Engineer: The target is a DinB family protein from an Anaerolineales bacterium, possibly just one domain of it.

Target sequence: MMGKRIVLLQVLTAMPGELATVLAGVDKSSSRIQAEANGWSVADVVQHLLLVEERFQERLQRVVAEERPFLPTIHPSPSEHTRTEPLADLVAEFTQLREQTIAYLTSLKAKSWEKTAVHETEGPVTFHFLVQMIIDHDSDHLNQLQTLTQSPIPNLQ

The starting design is an 84-residue minibinder: QLSRRKVREVKRLLYRIIRLIRQSRNFDSEESRRAIRRIRRLIDKGDFEEAVEVVLEVIPSFDFPINIKRKIRYILVEIVFLMD

Here is the predicted structure of the unmutated complex.
Amino acid sequence: MMGKRIVLLQVLTAMPGELATVLAGVDKSSSRIQAEANGWSVADVVQHLLLVEERFQERLQRVVAEERPFLPTIHPSPSEHTRTEPLADLVAEFTQLREQTIAYLTSLKAKSWEKTAVHETEGPVTFHFLVQMIIDHDSDHLNQLQTLTQSPIPNLQ
Amino acid sequence: QLSRRKVREVKRLLYRIIRLIRQSRNFDSEESRRAIRRIRRLIDKGDFEEAVEVVLEVIPSFDFPINIKRKIRYILVEIVFLMD
């Protein structure tokens, strides 16, 4: 369905702006502070988004190139959170990676969106479902970031 | 082709979008009222694909708060997967 692809692309495109909005109140000196012991900082969450975006890109390319590939779960380790750059640089890099993802998806013919795969935990899935998984992952981490920033944003502004 | 349960859920979600559109800072315009009436007519006729298309046109044309735009976009994702 043409409308489904357009909706998914619009939501994916909106993510960098929503990320910037959630992080607008974050003090640069506090981006590495853990809210709880052994919890993730804001910088940890953004590094995780970077790692997962690269793996999403690889996954989508495999599904287009192969016939019904097996897709292991994407679960990067927190030990891979080795970046020391300022938060703003990490956010800019995520924005660039998401732009690459959008460009790739936009280059695909409609029939590519009908490709299928077998996901380790979800079983048989379509390309559309894999794109929705990116969106769900974005939403989960935006919610996490809203909690971590503990911004007292009133419901009414 | 949609089951009765899915039709009810798609309608519920589209009406939720209408309520969110009314929370727009520019809701009182004649243009916004006309768009809402058109969406409602499409829902009542069961023309859900066209209703989704009208919502997609409306989102960029009105001055919505960013959180309202996000909610509408995510509801649209849910709708298009129900209509699959």

Where does it sit?

Analyst: Mainly its fourth helix lies against a helical surface that includes the target's K4 to T21 and H128 to Q146. All structures and binding outcomes here are computed predictions, not measurements. Each step changes the best design so far, the template.

Engineer: The first step is the binder's R70->K. The arginine packs against target E18 and L142 and hydrogen-bonds to N143.

Analyst: Predicted binding is reduced. Lysine keeps the hydrogen bond but loses the packing, so arginine's broad, flat tip probably offers something beyond charge.

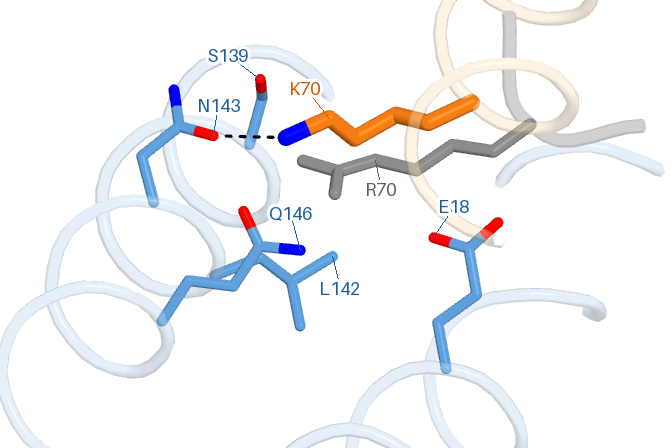
R70->K near target E18, L142 and N143, with the old side chain gray, the new one orange and target residues blue. These views use one predicted model apiece and draw its polar contacts as dashes; the text counts only contacts that most of the models share.

Engineer: What about R73->H? This arginine touches target V11 and A14 and forms a salt bridge with E18.

Analyst: Predicted affinity increases, and H73 enters the template. It touches only V11, but binder N67 and R70 gain hydrogen bonds to target Q146. The shorter side chain may let the helix settle better, outweighing the lost salt bridge.

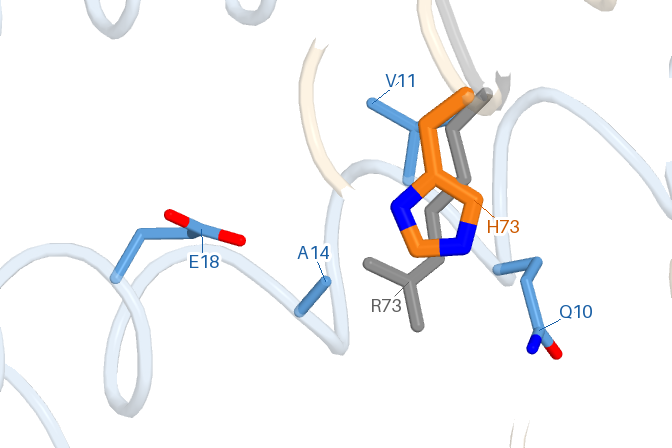
R73->H beside target V11, A14 and E18.

Engineer: Take K71->M/F81->G. K71 touches target L156, while F81 nestles among K4, L8, H128 and Q132.

Analyst: The pair reduces predicted binding. Neither new residue keeps a steady contact, and binder D84 stops packing on target K4. Losing the ring plausibly leaves a gap, though either change could contribute.

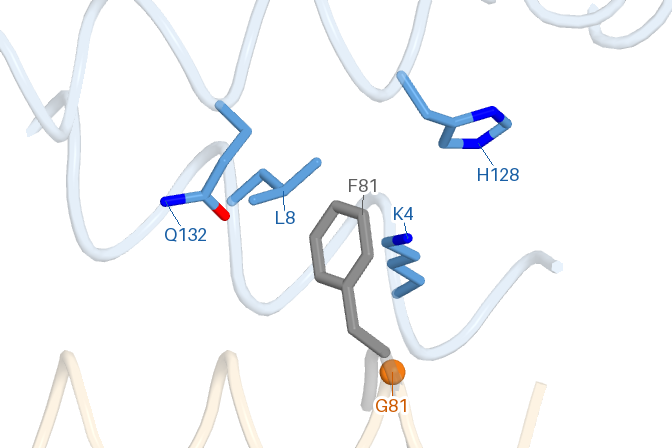
F81->G with target K4, L8, H128 and Q132.

Engineer: And K71->I alone, replacing the lysine that reaches target L156?

Analyst: Predicted affinity decreases. Isoleucine, like methionine, makes no lasting contact, so a more hydrophobic side chain seems no substitute for lysine here.

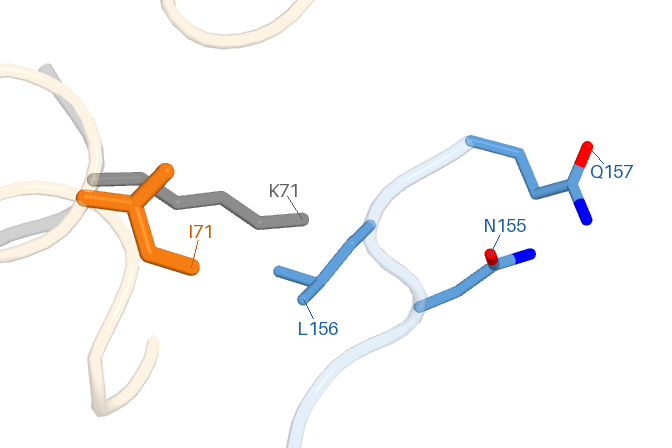
K71->I near target N155, L156 and Q157.

Engineer: Next is R16->T/L76->I. R16 has no steady target contact, and L76 only grazes target V7.

Analyst: Predicted binding is sharply reduced, and no reliable bound arrangement emerges. The contacts don't explain it. Both new residues are beta-branched and might unsettle the binder's helices, but their effects can't be separated.

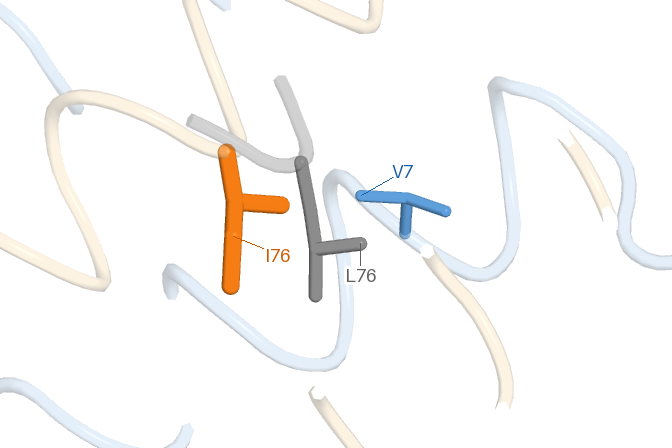
L76->I beside target V7.

Engineer: How about E49->K/F81->E? E49 makes no steady contact, and F81 lies against target K4, L8, H128 and Q132.

Analyst: Predicted affinity decreases. K49 stays clear of the target, while E81 touches only K4, forming a salt bridge. The binder shifts: its R70 gains a salt bridge to target E18, but hydrogen bonds to N143 and Q146 disappear. The new charge pairs apparently don't repay the losses.

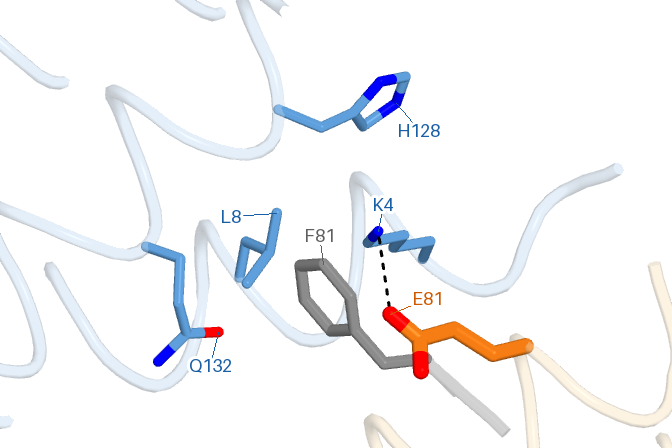
F81->E among target K4, L8, H128 and Q132.

Engineer: What does L76->E do by itself, given leucine's light touch on target V7?

Analyst: It greatly reduces predicted binding, leaving the binder's placement uncertain. A charge may be costly in these nonpolar surroundings. Together with the isoleucine variant, this suggests leucine supports the binder's own packing.

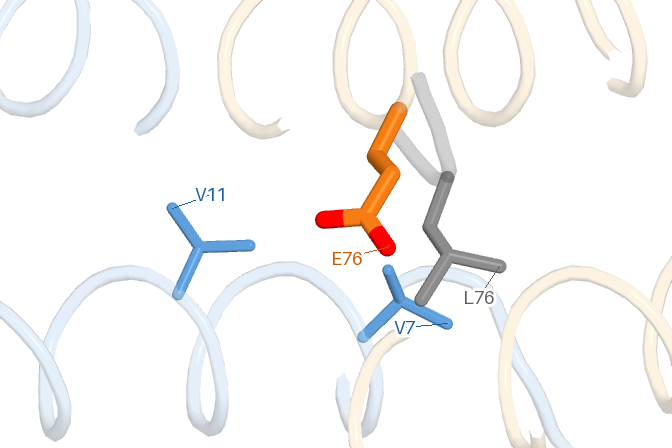
L76->E near target V7 and V11.

Engineer: Consider H73->R/Y74->Q. H73 touches target V11. Y74 packs against V11, I135 and S139 and hydrogen-bonds to the I135 backbone.

Analyst: Predicted affinity decreases steeply. R73 recovers target A14 and the E18 salt bridge, while Q74 makes only a hydrogen bond to S139. Arginine was already less favored at 73, and losing nonpolar cover at 74 probably adds to the cost.

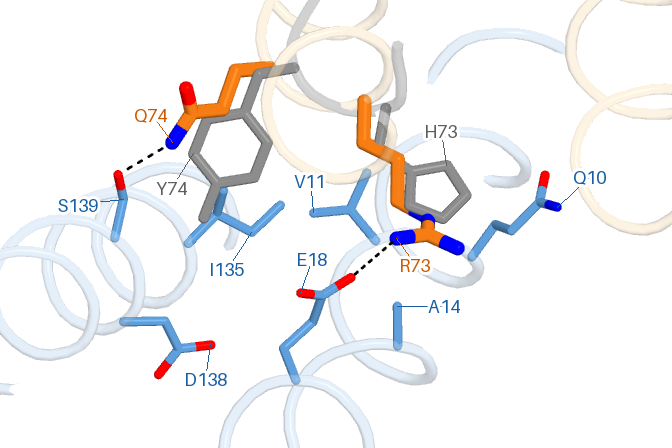
H73->R/Y74->Q with target V11, A14, E18, I135 and S139.

Engineer: Then V52->I/Y74->M? V52 brushes target V7, and Y74 has those same contacts with V11, I135 and S139.

Analyst: Predicted binding is improved, and both changes join the template. I52 still only brushes V7, and M74 rests on I135 without the hydrogen bond. Flexible, nonpolar methionine may fit more comfortably, or isoleucine may firm up the binder; neither is tested alone.

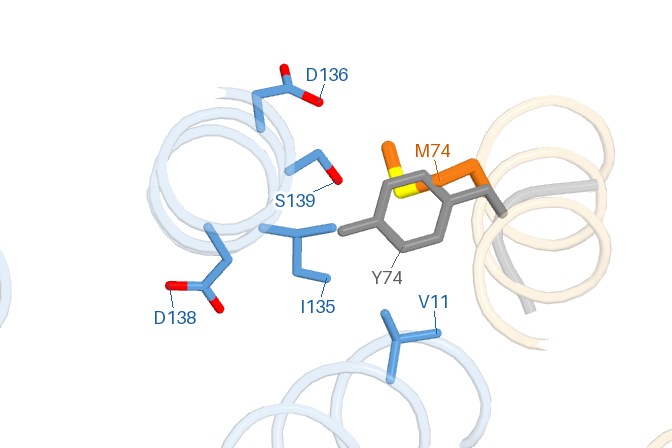
Y74->M beside target V11, I135 and S139.

Engineer: Now E49->I/V77->M. E49 skims target M1, and V77 sits against L8 and Q132.

Analyst: There is a large decrease in predicted affinity. I49 packs on M1 and M77 additionally reaches I135, but binder L56, I66 and F81 lose target V7, T21 and H128 respectively. A longer side chain at 77 may prop the helices apart, although I49 could share responsibility.

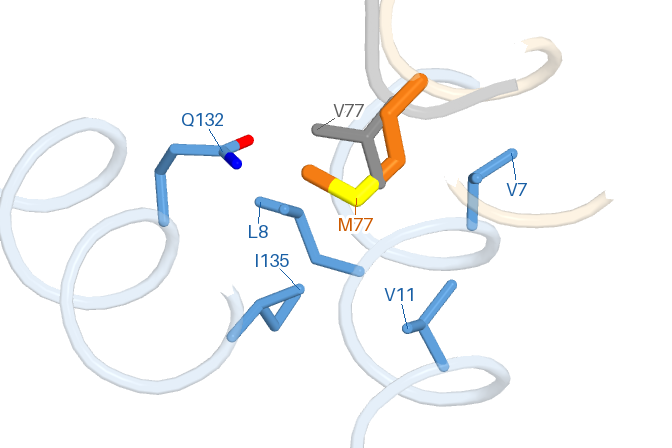
V77->M with target L8, Q132 and I135.

Engineer: What of I66->Q/F81->K? I66 lies on target E18 and T21, and F81 contacts K4, L8, H128, F129 and Q132.

Analyst: Together they reduce predicted binding. Q66 retains only E18, K81 only Q132, and binder D84 loses its packing on K4. Both changes trade hydrophobic surface for polar groups, which probably loosens the two ends of the helix.

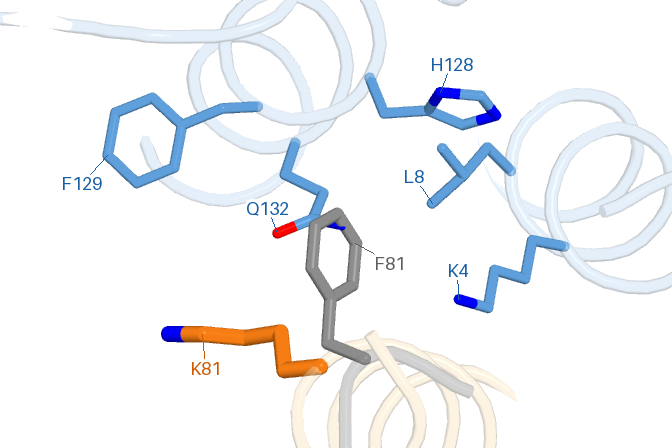
F81->K amid target K4, L8, H128, F129 and Q132.

Engineer: Suppose the pair is E49->D/F81->K, with E49 just reaching target M1 and F81 in that same pocket.

Analyst: Again predicted affinity decreases. D49 has no steady contact, K81 holds only Q132, and D84's packing on K4 goes. The repeated pattern points toward the lysine, which lacks a ring and brings positive charge near target K4.

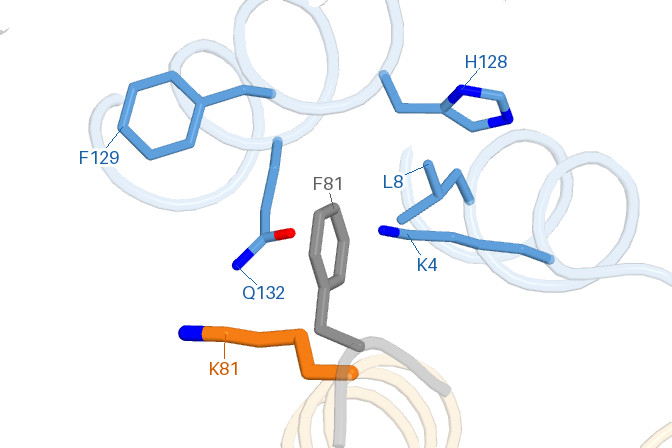
F81->K shown against target K4, L8, H128, F129 and Q132.

Engineer: Next comes A35->S/L56->F. A35 is off the interface, and L56 meets target V7 and Q10.

Analyst: Predicted binding is essentially unchanged, so the template stays. S35 makes no steady contact. F56 adds target M2, as do binder I52 and E53, while R70 loses L142. The gains and losses may cancel.

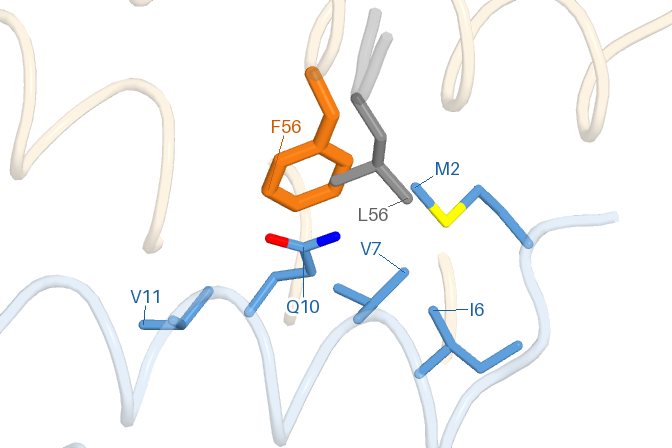
L56->F near target M2, V7 and Q10.

Engineer: And E49->Q/L56->M, where E49 grazes target M1 and L56 rests on V7 and Q10?

Analyst: Predicted affinity stays about level. Q49 lightly touches M1 and G3, while M56 adds I6 and a backbone hydrogen bond with Q10. Position 56 seems to accept various large nonpolar side chains.

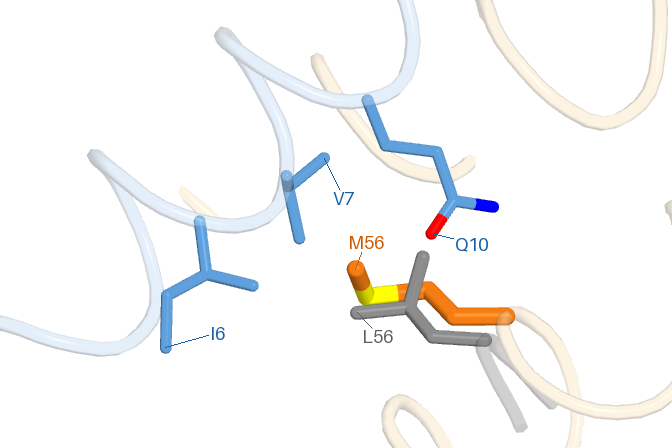
L56->M beside target I6, V7 and Q10.

Engineer: F81->Y adds a hydroxyl to the ring lying among target K4, L8, H128, F129 and Q132. What happens?

Analyst: Predicted binding is reduced. Tyrosine keeps only K4, and binder D84 no longer packs there. This change stands alone, and it suggests the pocket has no room or partner for the hydroxyl.

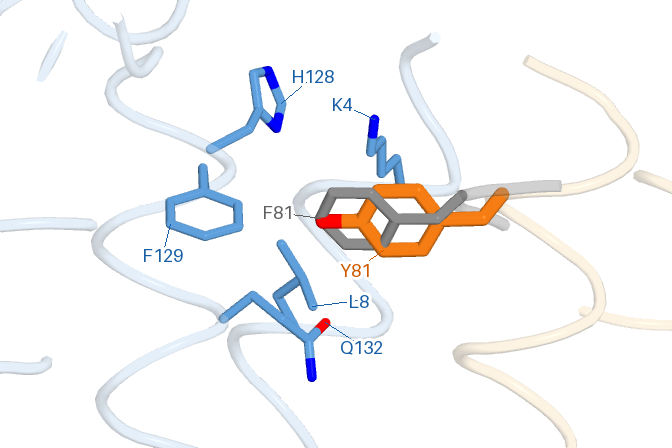
F81->Y with target K4, L8, H128, F129 and Q132.

Engineer: What about D44->K? The aspartate, in the binder's second helix, has no steady target contact.

Analyst: The reversal leaves predicted binding much the same. Lysine makes no contact either, so it is probably too distant to matter.

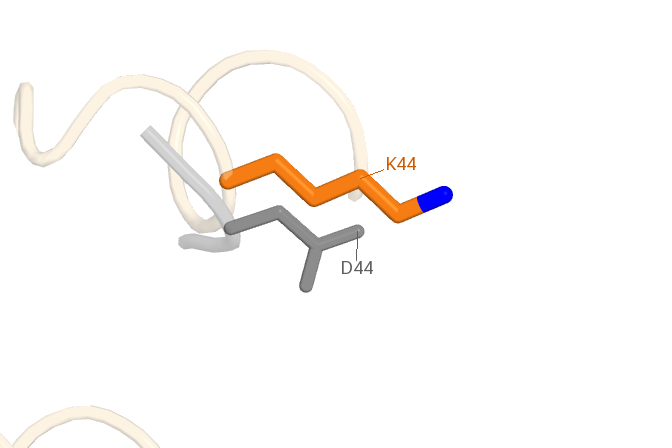
D44->K, with no target residue close enough to be drawn.

Engineer: And L56->F alone, replacing the leucine on target V7 and Q10?

Analyst: Predicted affinity is effectively unchanged. F56 keeps both and adds M2, which binder I52 and E53 also reach, and H73 gains a hydrogen bond to target E18. Extra contact at this edge apparently adds little, and the template keeps leucine.

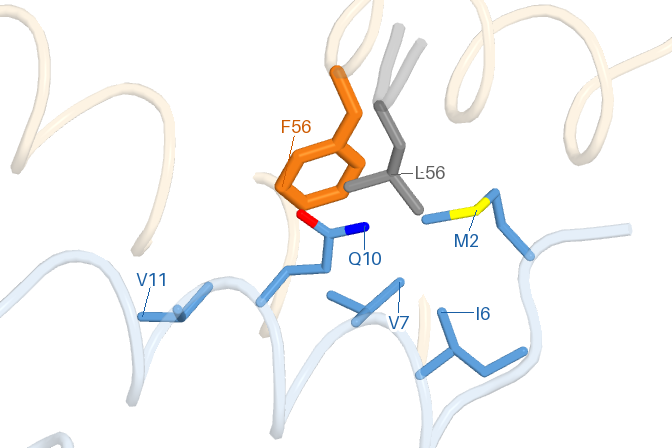
L56->F with target M2, I6, V7 and Q10.

Engineer: Which design is best overall?

Analyst: The template carrying V52->I/R73->H/Y74->M. Its predicted binding is greatly improved over the start, and its interface is modelled with confidence.

Final sequence: QLSRRKVREVKRLLYRIIRLIRQSRNFDSEESRRAIRRIRRLIDKGDFEEAIEVVLEVIPSFDFPINIKRKIHMILVEIVFLMD

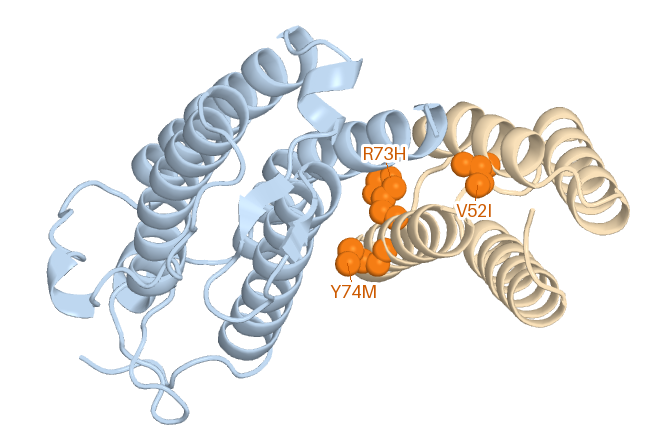
The whole final complex, with the target pale blue, the binder pale orange and side chains that differ from the start as orange spheres.

Engineer: So what does this target want from a binder?

Analyst: The predictions favor a helix with a well-fitted, largely nonpolar face. Binder F81 fills the pocket of target K4, L8, H128, F129 and Q132, and every variant replacing it fares worse. Compact V77 sits on L8 and Q132, M74 on I135, and H73, preferred over arginine, on V11. The favored methionine comes paired with I52.

At one end of the helix, binder I66 covers target E18 and T21, N67 hydrogen-bonds to Q146, and R70, preferred over lysine, packs on L142. At the other, V80 touches K4 and V7, and D84 forms a salt bridge with K4. K71 and L76 are worth keeping despite their sparse contacts, while 56 tolerates leucine, methionine or phenylalanine and 44 accepts either charge.

The predictions argue against polar groups at 81 and a negative charge at 76 and, less certainly, against glutamine at 66 or 74 and extra length at 77. Added contacts or salt bridges do not in themselves improve predicted binding, especially when existing packing is lost.